Designing an antibody against a clostridial TIGR04076 family protein

A tryptophan on a helix was the most distinctive residue of this binding site, lying near a tyrosine and a strand bearing acidic side chains and serines. The target was a TIGR04076 family protein from Clostridia, and the binder was an antibody Fv.

Target sequence: MGRKVKLTITESNCRSGFHKKGDEFIIDEDKTICPPMCVELWHYAYPYVWALINGAESDSSTGIKTRSNAVICPDEGRVRLLIEVIDE

Starting design: VH: QVQLQESGPGLVKPSETLSLTCTVSGYSISKYDYLGWIRQPPGKGLEWIGSIINQRYTFYNPSLKTRVTISVDTSKNQFSLKLSSVTAADTAVYYCARMRLLISAPLLLLYSYIGIWGQGTMVTVSS VL: QSALTQPPSASGSPGQSVTISCTGTSSDVRLLAVVSWYQQHPGKAPKLMIYEVSKRPSGVPDRFSGSKSGNTASLTVSGLQAEDEADYYCSSTASMFIQVFGGGTKLTVL

A model of the two together, with the target as the first chain:
């Protein structure tokens, strides 16, 4: 059974109204379909989605390791996204 | 505690295939492990050979690219190195390794390091 | 040639500080942002001392410290002790998860 990752929009001032705070998406390693997200946000997030699915840990400046990472969209950070591993 | 132990023939003839196995103890190899091989010729520096992530994604040193195969056997809790067409230049101590894949949150960069090294095994390529 | 260059040797007297350099030879400055350092005593496997330039794993004494400036990462060993005599390798991750090592530095305690 593959690892799952949850993407949560934690902040949004999206110009298109495409994303709103609280929107969630599940990425399942065993399904090869990207979520219905803004293509620029998804492109920017995907390297970290892939890494977390494949066992990476996010390391803070203080050395605290988590199985999550925050990403902001390239449109001046108007949308903030949290990526979290959820294996259950 | 996690331990890694290399095994295989200590002597390999030129042109043949060097084949090593790393036995993992204290931990069961999972789908998401990051495993690698490093070598060190006598009196020389360390050289990364290759790695495997998620029993699936392989990455190899460009200088060895066509000669290297890394594979995992979870039923035996082992992973393996095959290096084909060996010459005297392949004489080295070979280390297996458990690696870590990290995201630097402040830098937003992917990187890796070797967290656990095997004990090392000498392989000599000679007639 | 390695993408990371180290001096072949370094030395210091007990109690002194010694710095070992690791200089990038490629244009990719990100290579030095994630440098790790390994200590290797003769006949032994290497041991991780520093990762991501300056972070110490649990169990590594704080007299081992790392830094970077420009195109050079540095390992500093303060309060030099006889057991610090070893080979030291810098390492980093290049594109496509390729791991690179410096050529190594033999540290001698005088």
């Amino acid at each position: 059974m593959g690892r799952k990752v949850k993407l949560t929009i934690t902040e949004s001032n999206c110009r298109s109204g495409f994303h709103k705070k609280g929107d969630e998406f599940i990425i399942d390693e065993d399904k090869t379909i990207c979520p219905p997200m803004c293509v620029e946000l998804w492109h920017y997030a995907y390297p970290y989605v892939w890494a977390l699915i494949n066992g990476a840990e996010s390391d803070s400046s203080t050395g605290i390791k988590t199985r999550s990472n925050a990403v902001i969209c390239p449109d001046e950070g108007r949308v903030r996204l949290l990526i979290e591993v959820i294996d259950e | 505690q996690v331990q890694l132990q290399e095994s295989g023939p200590g002597l390999v003839k030129p042109s043949e295939t060097l084949s090593l196995t790393c036995t993992v103890s204290g931990y069961s190899i999972s789908k998401y492990d990051y495993l690698g091989w490093i070598r060190q010729p006598p009196g020389k520096g360390l050289e990364w050979i290759g790695s495997i992530i998620n029993q699936r994604y392989t990455f190899y040193n460009p200088s060895l690219k066509t000669r290297v195969t890394i594979s995992v056997d979870t039923s035996k809790n082992q992973f393996s190195l095959k290096l084909s067409s060996v010459t005297a230049a392949d004489t080295a101590v070979y280390y297996c390794a458990r690696m870590r894949l990290l995201i630097s949150a402040p830098l937003l960069l992917l990187y890796s390091y070797i967290g656990i090294w095997g004990q090392g095994t000498m392989v000599t390529v000679s007639s | 040639q390695s993408a990371l260059t180290q001096p072949p040797s370094a030395s210091g007297s007990p109690g002194q500080s010694v710095t070992i350099s690791c200089t990038g030879t490629s244009s990719d400055v990100r290579l030095l942002a994630v440098v790790s350092w390994y200590q290797q005593h003769p006949g032994k496997a290497p041991k991780l001392m520093i990762y991501e330039v300056s972070k110490r794993p649990s169990g590594v004494p704080d007299r081992f410290s790392g830094s970077k400036s420009g195109n050079t990462a540095s390992l500093t060993v303060s309060g030099l002790q006889a057991e610090d005599e070893a080979d030291y390798y810098c390492s980093s991750t290049a594109s496509m998860f390729i791991q690179v090592f410096g050529g190594g530095t033999k540290l001698t305690v005088l």

All structures and effects on binding came from a structure prediction model, so they are presumably sensible estimates, but none was measured. Numbering runs sequentially along each chain rather than by an antibody scheme. Antibody residues are marked heavy or light.

In the first step, heavy I53F+L101F+I103L left predicted binding about unchanged. In CDR-H2, heavy F53 rested on target W50, N54, G55 and A56, where isoleucine had only grazed the helix. In CDR-H3, heavy F101 exchanged target A56 for W50, while heavy L103 kept its backbone hydrogen bonds but lost packing on target A51, L52, A56 and S58. Gains and losses may have cancelled, and the starting design was retained.

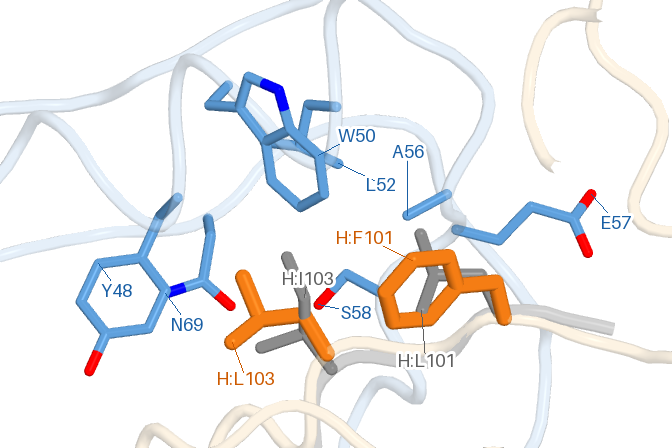
Heavy I103L and L101F near target Y48, W50 and A56, with old side chains gray, new ones orange and target residues blue. Only one of the repeated predictions is pictured each time, with dashes for its possible hydrogen bonds; the text counts only contacts that most of the models share.

Heavy A105P reduced predicted binding. This CDR-H3 alanine had formed a main-chain hydrogen bond with target D59. Proline lacks an amide hydrogen and restricts the backbone, which may have been costly in this version of the loop, but the variant could not be placed reliably.

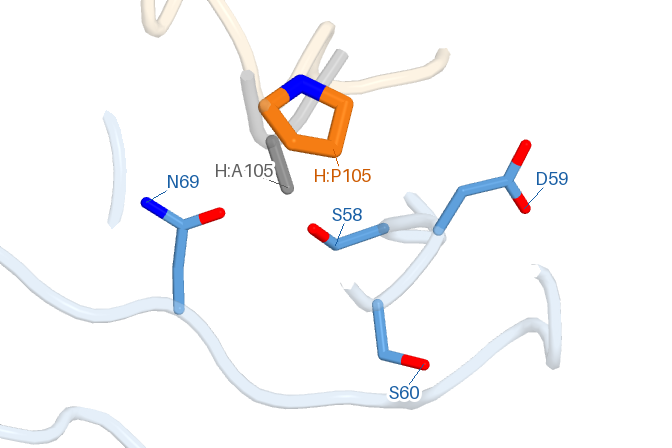
Heavy A105P beside target S58, D59 and S60.

Heavy I103A was computed to be unfavorable. The isoleucine had nestled among target Y48, A51, L52, A56, S58 and N69, between helix and strands. No dependable structure emerged, but a methyl group probably left this largely nonpolar hollow underfilled.

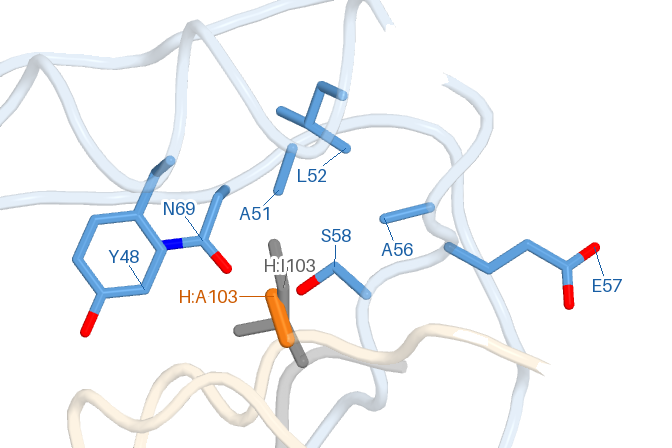
Heavy I103A among target Y48, A51, L52 and A56.

Heavy I53Y+N54H gave a much poorer predicted binder, with an uncertain binding mode. Heavy I53 had made little contact, whereas heavy N54 had hydrogen-bonded to target E29 and N54. Adjacent rings may have crowded this polar contact, though neither mutation was tested alone.

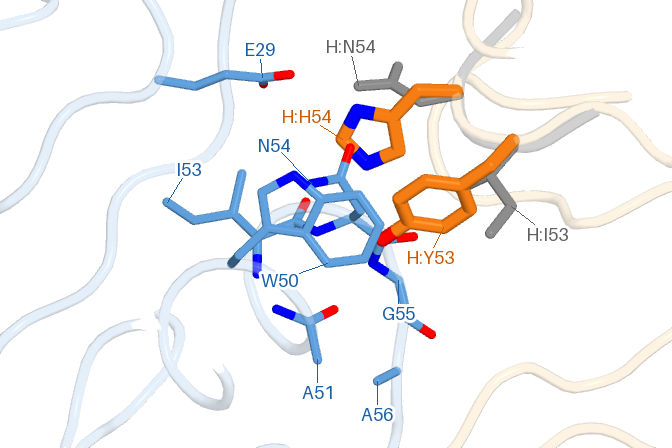
Heavy I53Y+N54H, laid onto the earlier design's pose, near target E29, W50 and N54.

The calculation strongly disfavored heavy Y57D. This CDR-H2 tyrosine had lain against target W50 and N54. The variant's position was unresolved, but a short, charged aspartate would be a poor substitute for a ring covering tryptophan.

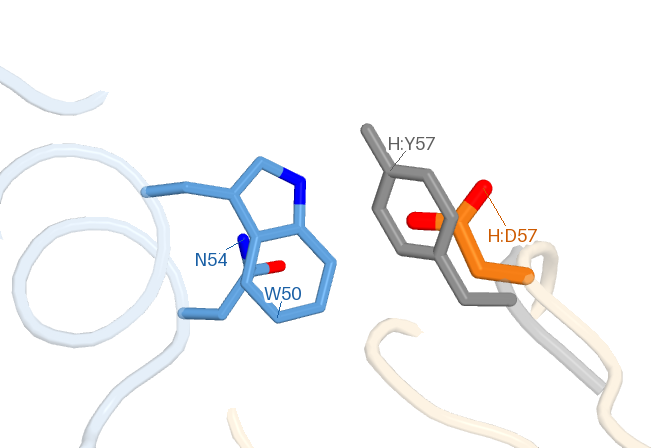
Heavy Y57D beside target W50 and N54.

With heavy Y32S+A105P+Y111W, predicted binding was greatly reduced. Heavy Y32 in CDR-H1 had leaned on target R3 and hydrogen-bonded to its backbone. Heavy A105 had bonded to target D59, which heavy Y111 only brushed. Serine may have been too short to replace the tyrosine, but there was no trustworthy structure, and the effects could not be separated.

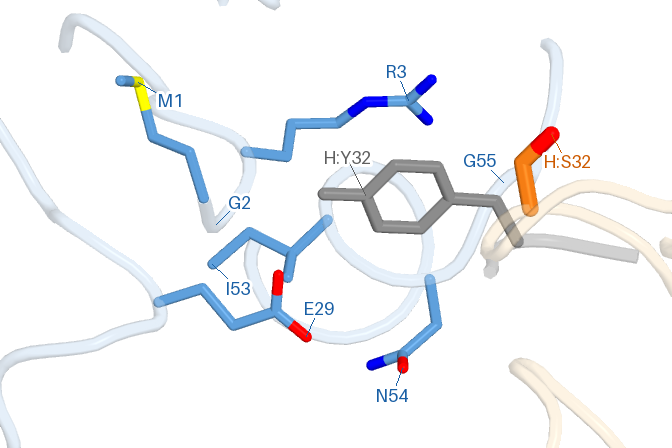
Heavy Y32S, laid onto the earlier design's pose, near target R3 and E29.

Heavy L101I+I103Y together with light F97P was computed to be highly unfavorable. Heavy L101 had touched target A56, heavy I103 had filled the hollow, and light F97 in CDR-L3 had met target W50. The new contacts were uncertain, though tyrosine may have been too bulky for the hollow, and proline offered the tryptophan no aromatic partner.

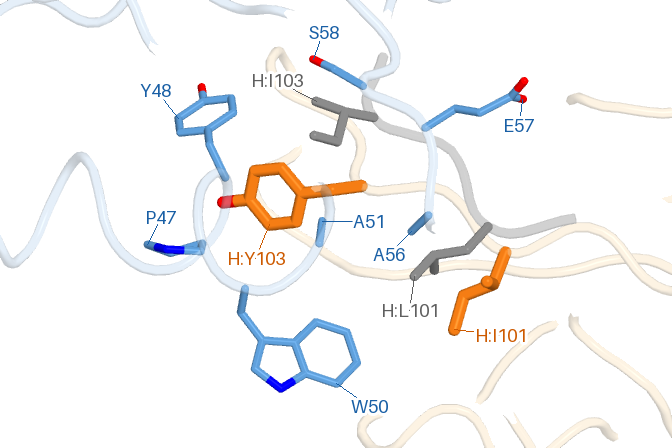
Heavy L101I+I103Y near target Y48, A51 and A56.

Heavy L101I+I103H was a far poorer predicted binder and had no reliable placement. Both original residues had paired with the backbone of target E57. Branching nearer the main chain at heavy 101, or a polar ring in the hollow, could have upset that arrangement.

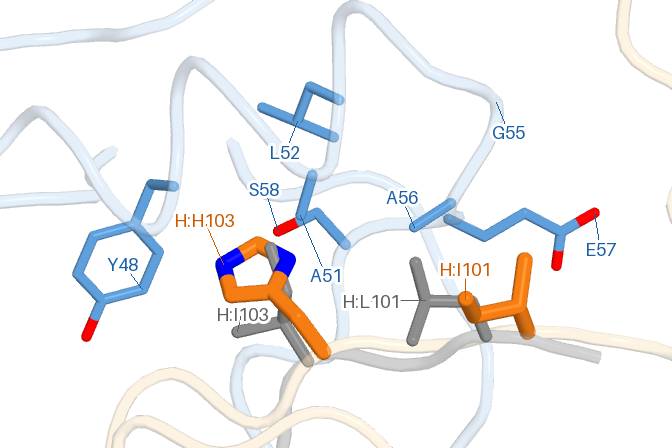
Heavy L101I+I103H near target A51, A56 and E57.

Heavy L108Q greatly improved predicted binding. Like leucine, this CDR-H3 glutamine lay against target Y48 and bonded to it through the backbone, but it added a hydrogen bond to target N69. Its methylene groups apparently preserved the packing while its amide reached a polar partner. This became the best design so far.

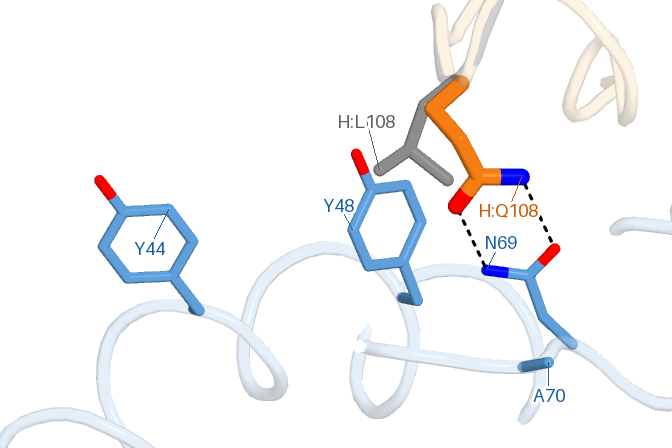
Heavy L108Q beside target Y48 and N69.

On that background, heavy A105G with light Y51Q+K55N was strongly disfavored by the calculation. Light Y51, a framework residue, had hydrogen-bonded to target K65, and light K55 in CDR-L2 had formed a salt bridge with target D59. Their replacements scarcely reached those partners, and the glycine held no stable contact. Lost polar bonds and a looser loop may both have contributed.

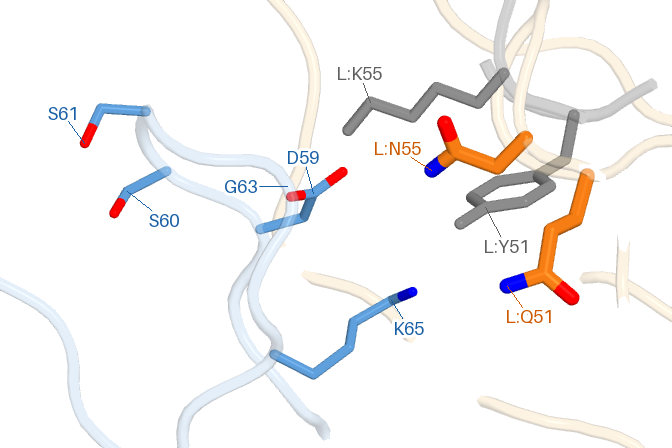
Light Y51Q+K55N near target D59, S60 and K65.

Heavy Y32R+P106E+L110I was computed to be favorable. Heavy R32 gave up the tyrosine's bond to target R3 but gained a salt bridge with target E29 and a hydrogen bond to the backbone of target I53, despite the positive charge of R3 close by. Heavy E106 hydrogen-bonded to target S61, which proline had merely touched. Heavy I110 extended the packing on target Y48 and A51 to P47. Any of these could have helped, and all three were carried forward.

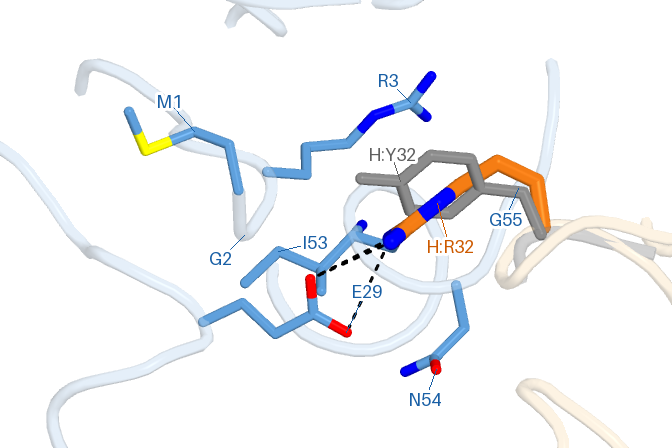
Heavy Y32R near target R3, E29 and I53.

Heavy S104H+A105P produced a better predicted binder and became the best design so far. Heavy H104, like the serine, only skimmed the target. Heavy P105 replaced the backbone bond to target D59 with packing against it, and light K55 gained contact with target D59 and S61. Since the same proline had been disfavored alone, its value probably depended on the neighboring histidine or on earlier changes, such as removal of the adjacent heavy P106.

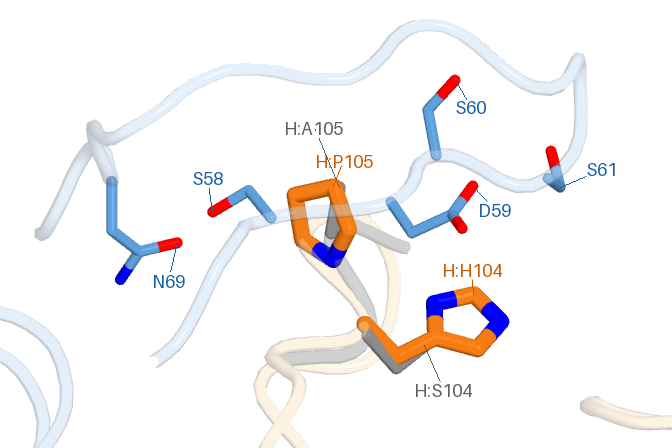
Heavy S104H+A105P beside target D59, S60 and S61.

Heavy E106R sharply reduced predicted binding. Glutamate had hydrogen-bonded to both the side chain and backbone of target S61, whereas arginine found no lasting partner. Heavy I103 also lost its backbone bond to target D59. This spot seemed to suit a hydrogen bond acceptor better than a long, positive donor.

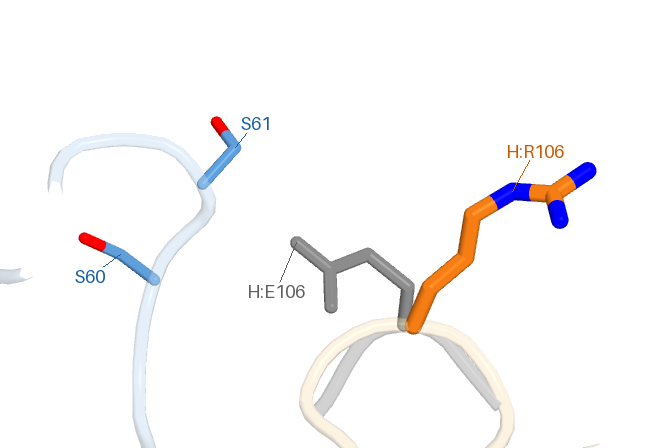
Heavy E106R beside target S60 and S61.

Heavy Y57F+F59Y+Q108L was computed to be very unfavorable. Heavy F57 kept target W50 but lost target N54, heavy Y59 largely let go of W50, and heavy L108 gave up the hydrogen bond to target N69. Given the earlier effect of heavy L108Q alone, its reversal probably explained part of the loss.

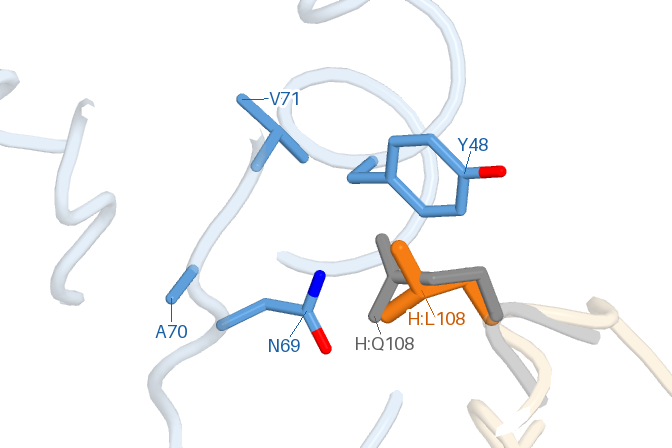
Heavy Q108L beside target Y48 and N69.

After light F97Y, predicted binding was essentially unchanged, and the mutation was not kept. Either ring rested on target W50, suggesting that the hydroxyl added little. Contacts lost elsewhere, with target A51 and K65, carried no evident cost.

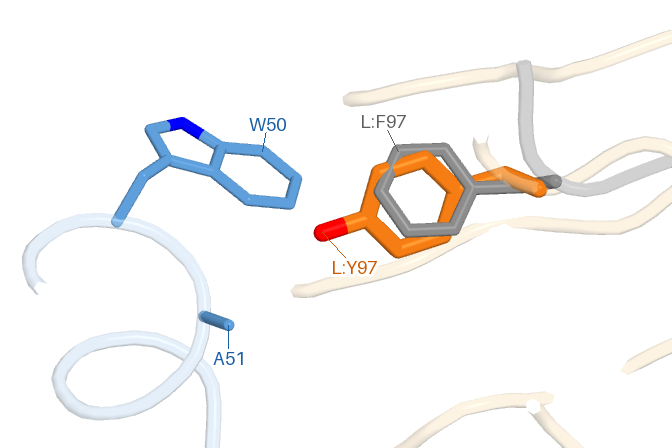
Light F97Y near target W50 and A51.

Light K55Y was disfavored by the calculation. Tyrosine bonded to the backbone of target S60 and S61 and reached G63, but the lysine's salt bridge with target D59 disappeared, as did the bond from light Y51 to target K65. As with asparagine earlier, a neutral residue seemed a poorer match for the aspartate.

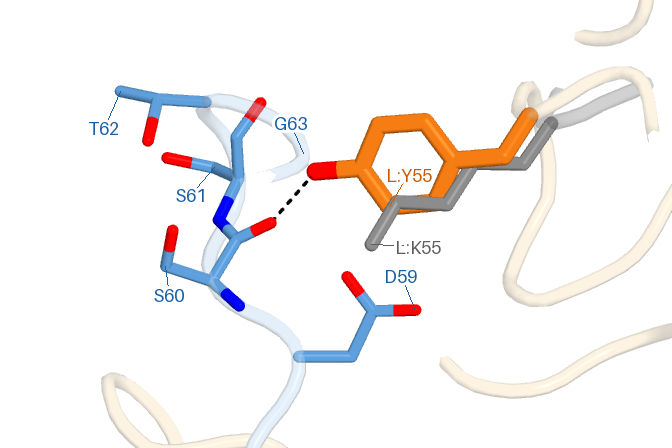
Light K55Y near target D59, S61 and G63.

The best design overall carried heavy Y32R+S104H+A105P+P106E+L108Q+L110I. It was a far better predicted binder than the start, and its interface was modelled with confidence.

Final design: VH: QVQLQESGPGLVKPSETLSLTCTVSGYSISKRDYLGWIRQPPGKGLEWIGSIINQRYTFYNPSLKTRVTISVDTSKNQFSLKLSSVTAADTAVYYCARMRLLIHPELQLIYSYIGIWGQGTMVTVSS VL: QSALTQPPSASGSPGQSVTISCTGTSSDVRLLAVVSWYQQHPGKAPKLMIYEVSKRPSGVPDRFSGSKSGNTASLTVSGLQAEDEADYYCSSTASMFIQVFGGGTKLTVL

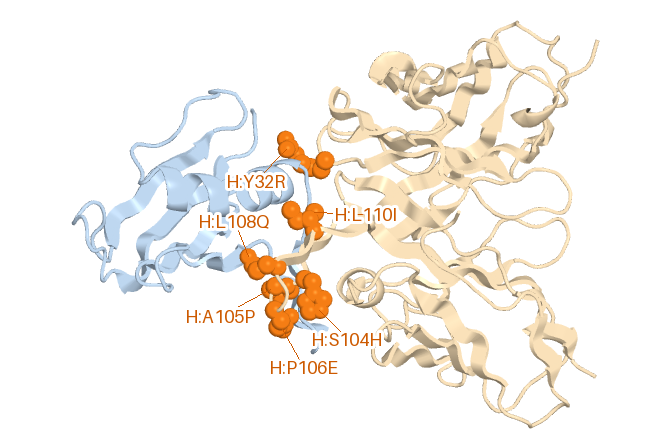
The whole final complex, with the target pale blue, the binder pale orange and side chains that differ from the start as orange spheres.

The predictions favored a CDR-H3 whose backbone paired with target E57 and D59, with isoleucine at heavy 103 filling the neighboring hollow. They also favored aromatic rings around target W50, supplied by heavy Y57, heavy F59 and either phenylalanine or tyrosine at light 97. Around this core they preferred matched polar partners, most clearly glutamine at heavy 108 for target N69, along with glutamate at heavy 106 for target S61 and lysine at light 55 for target D59. Heavy R32, I110, H104 and P105 were supported only in combinations.

The changes to avoid, by the same predictions, were shrinking heavy 103, putting aspartate at heavy 57 or arginine at heavy 106, removing the charge at light 55, and adding proline at heavy 105 to the otherwise unchanged loop. Polar rings at heavy 103, or at heavy 53 and 54 together, also appeared only in much poorer predicted binders.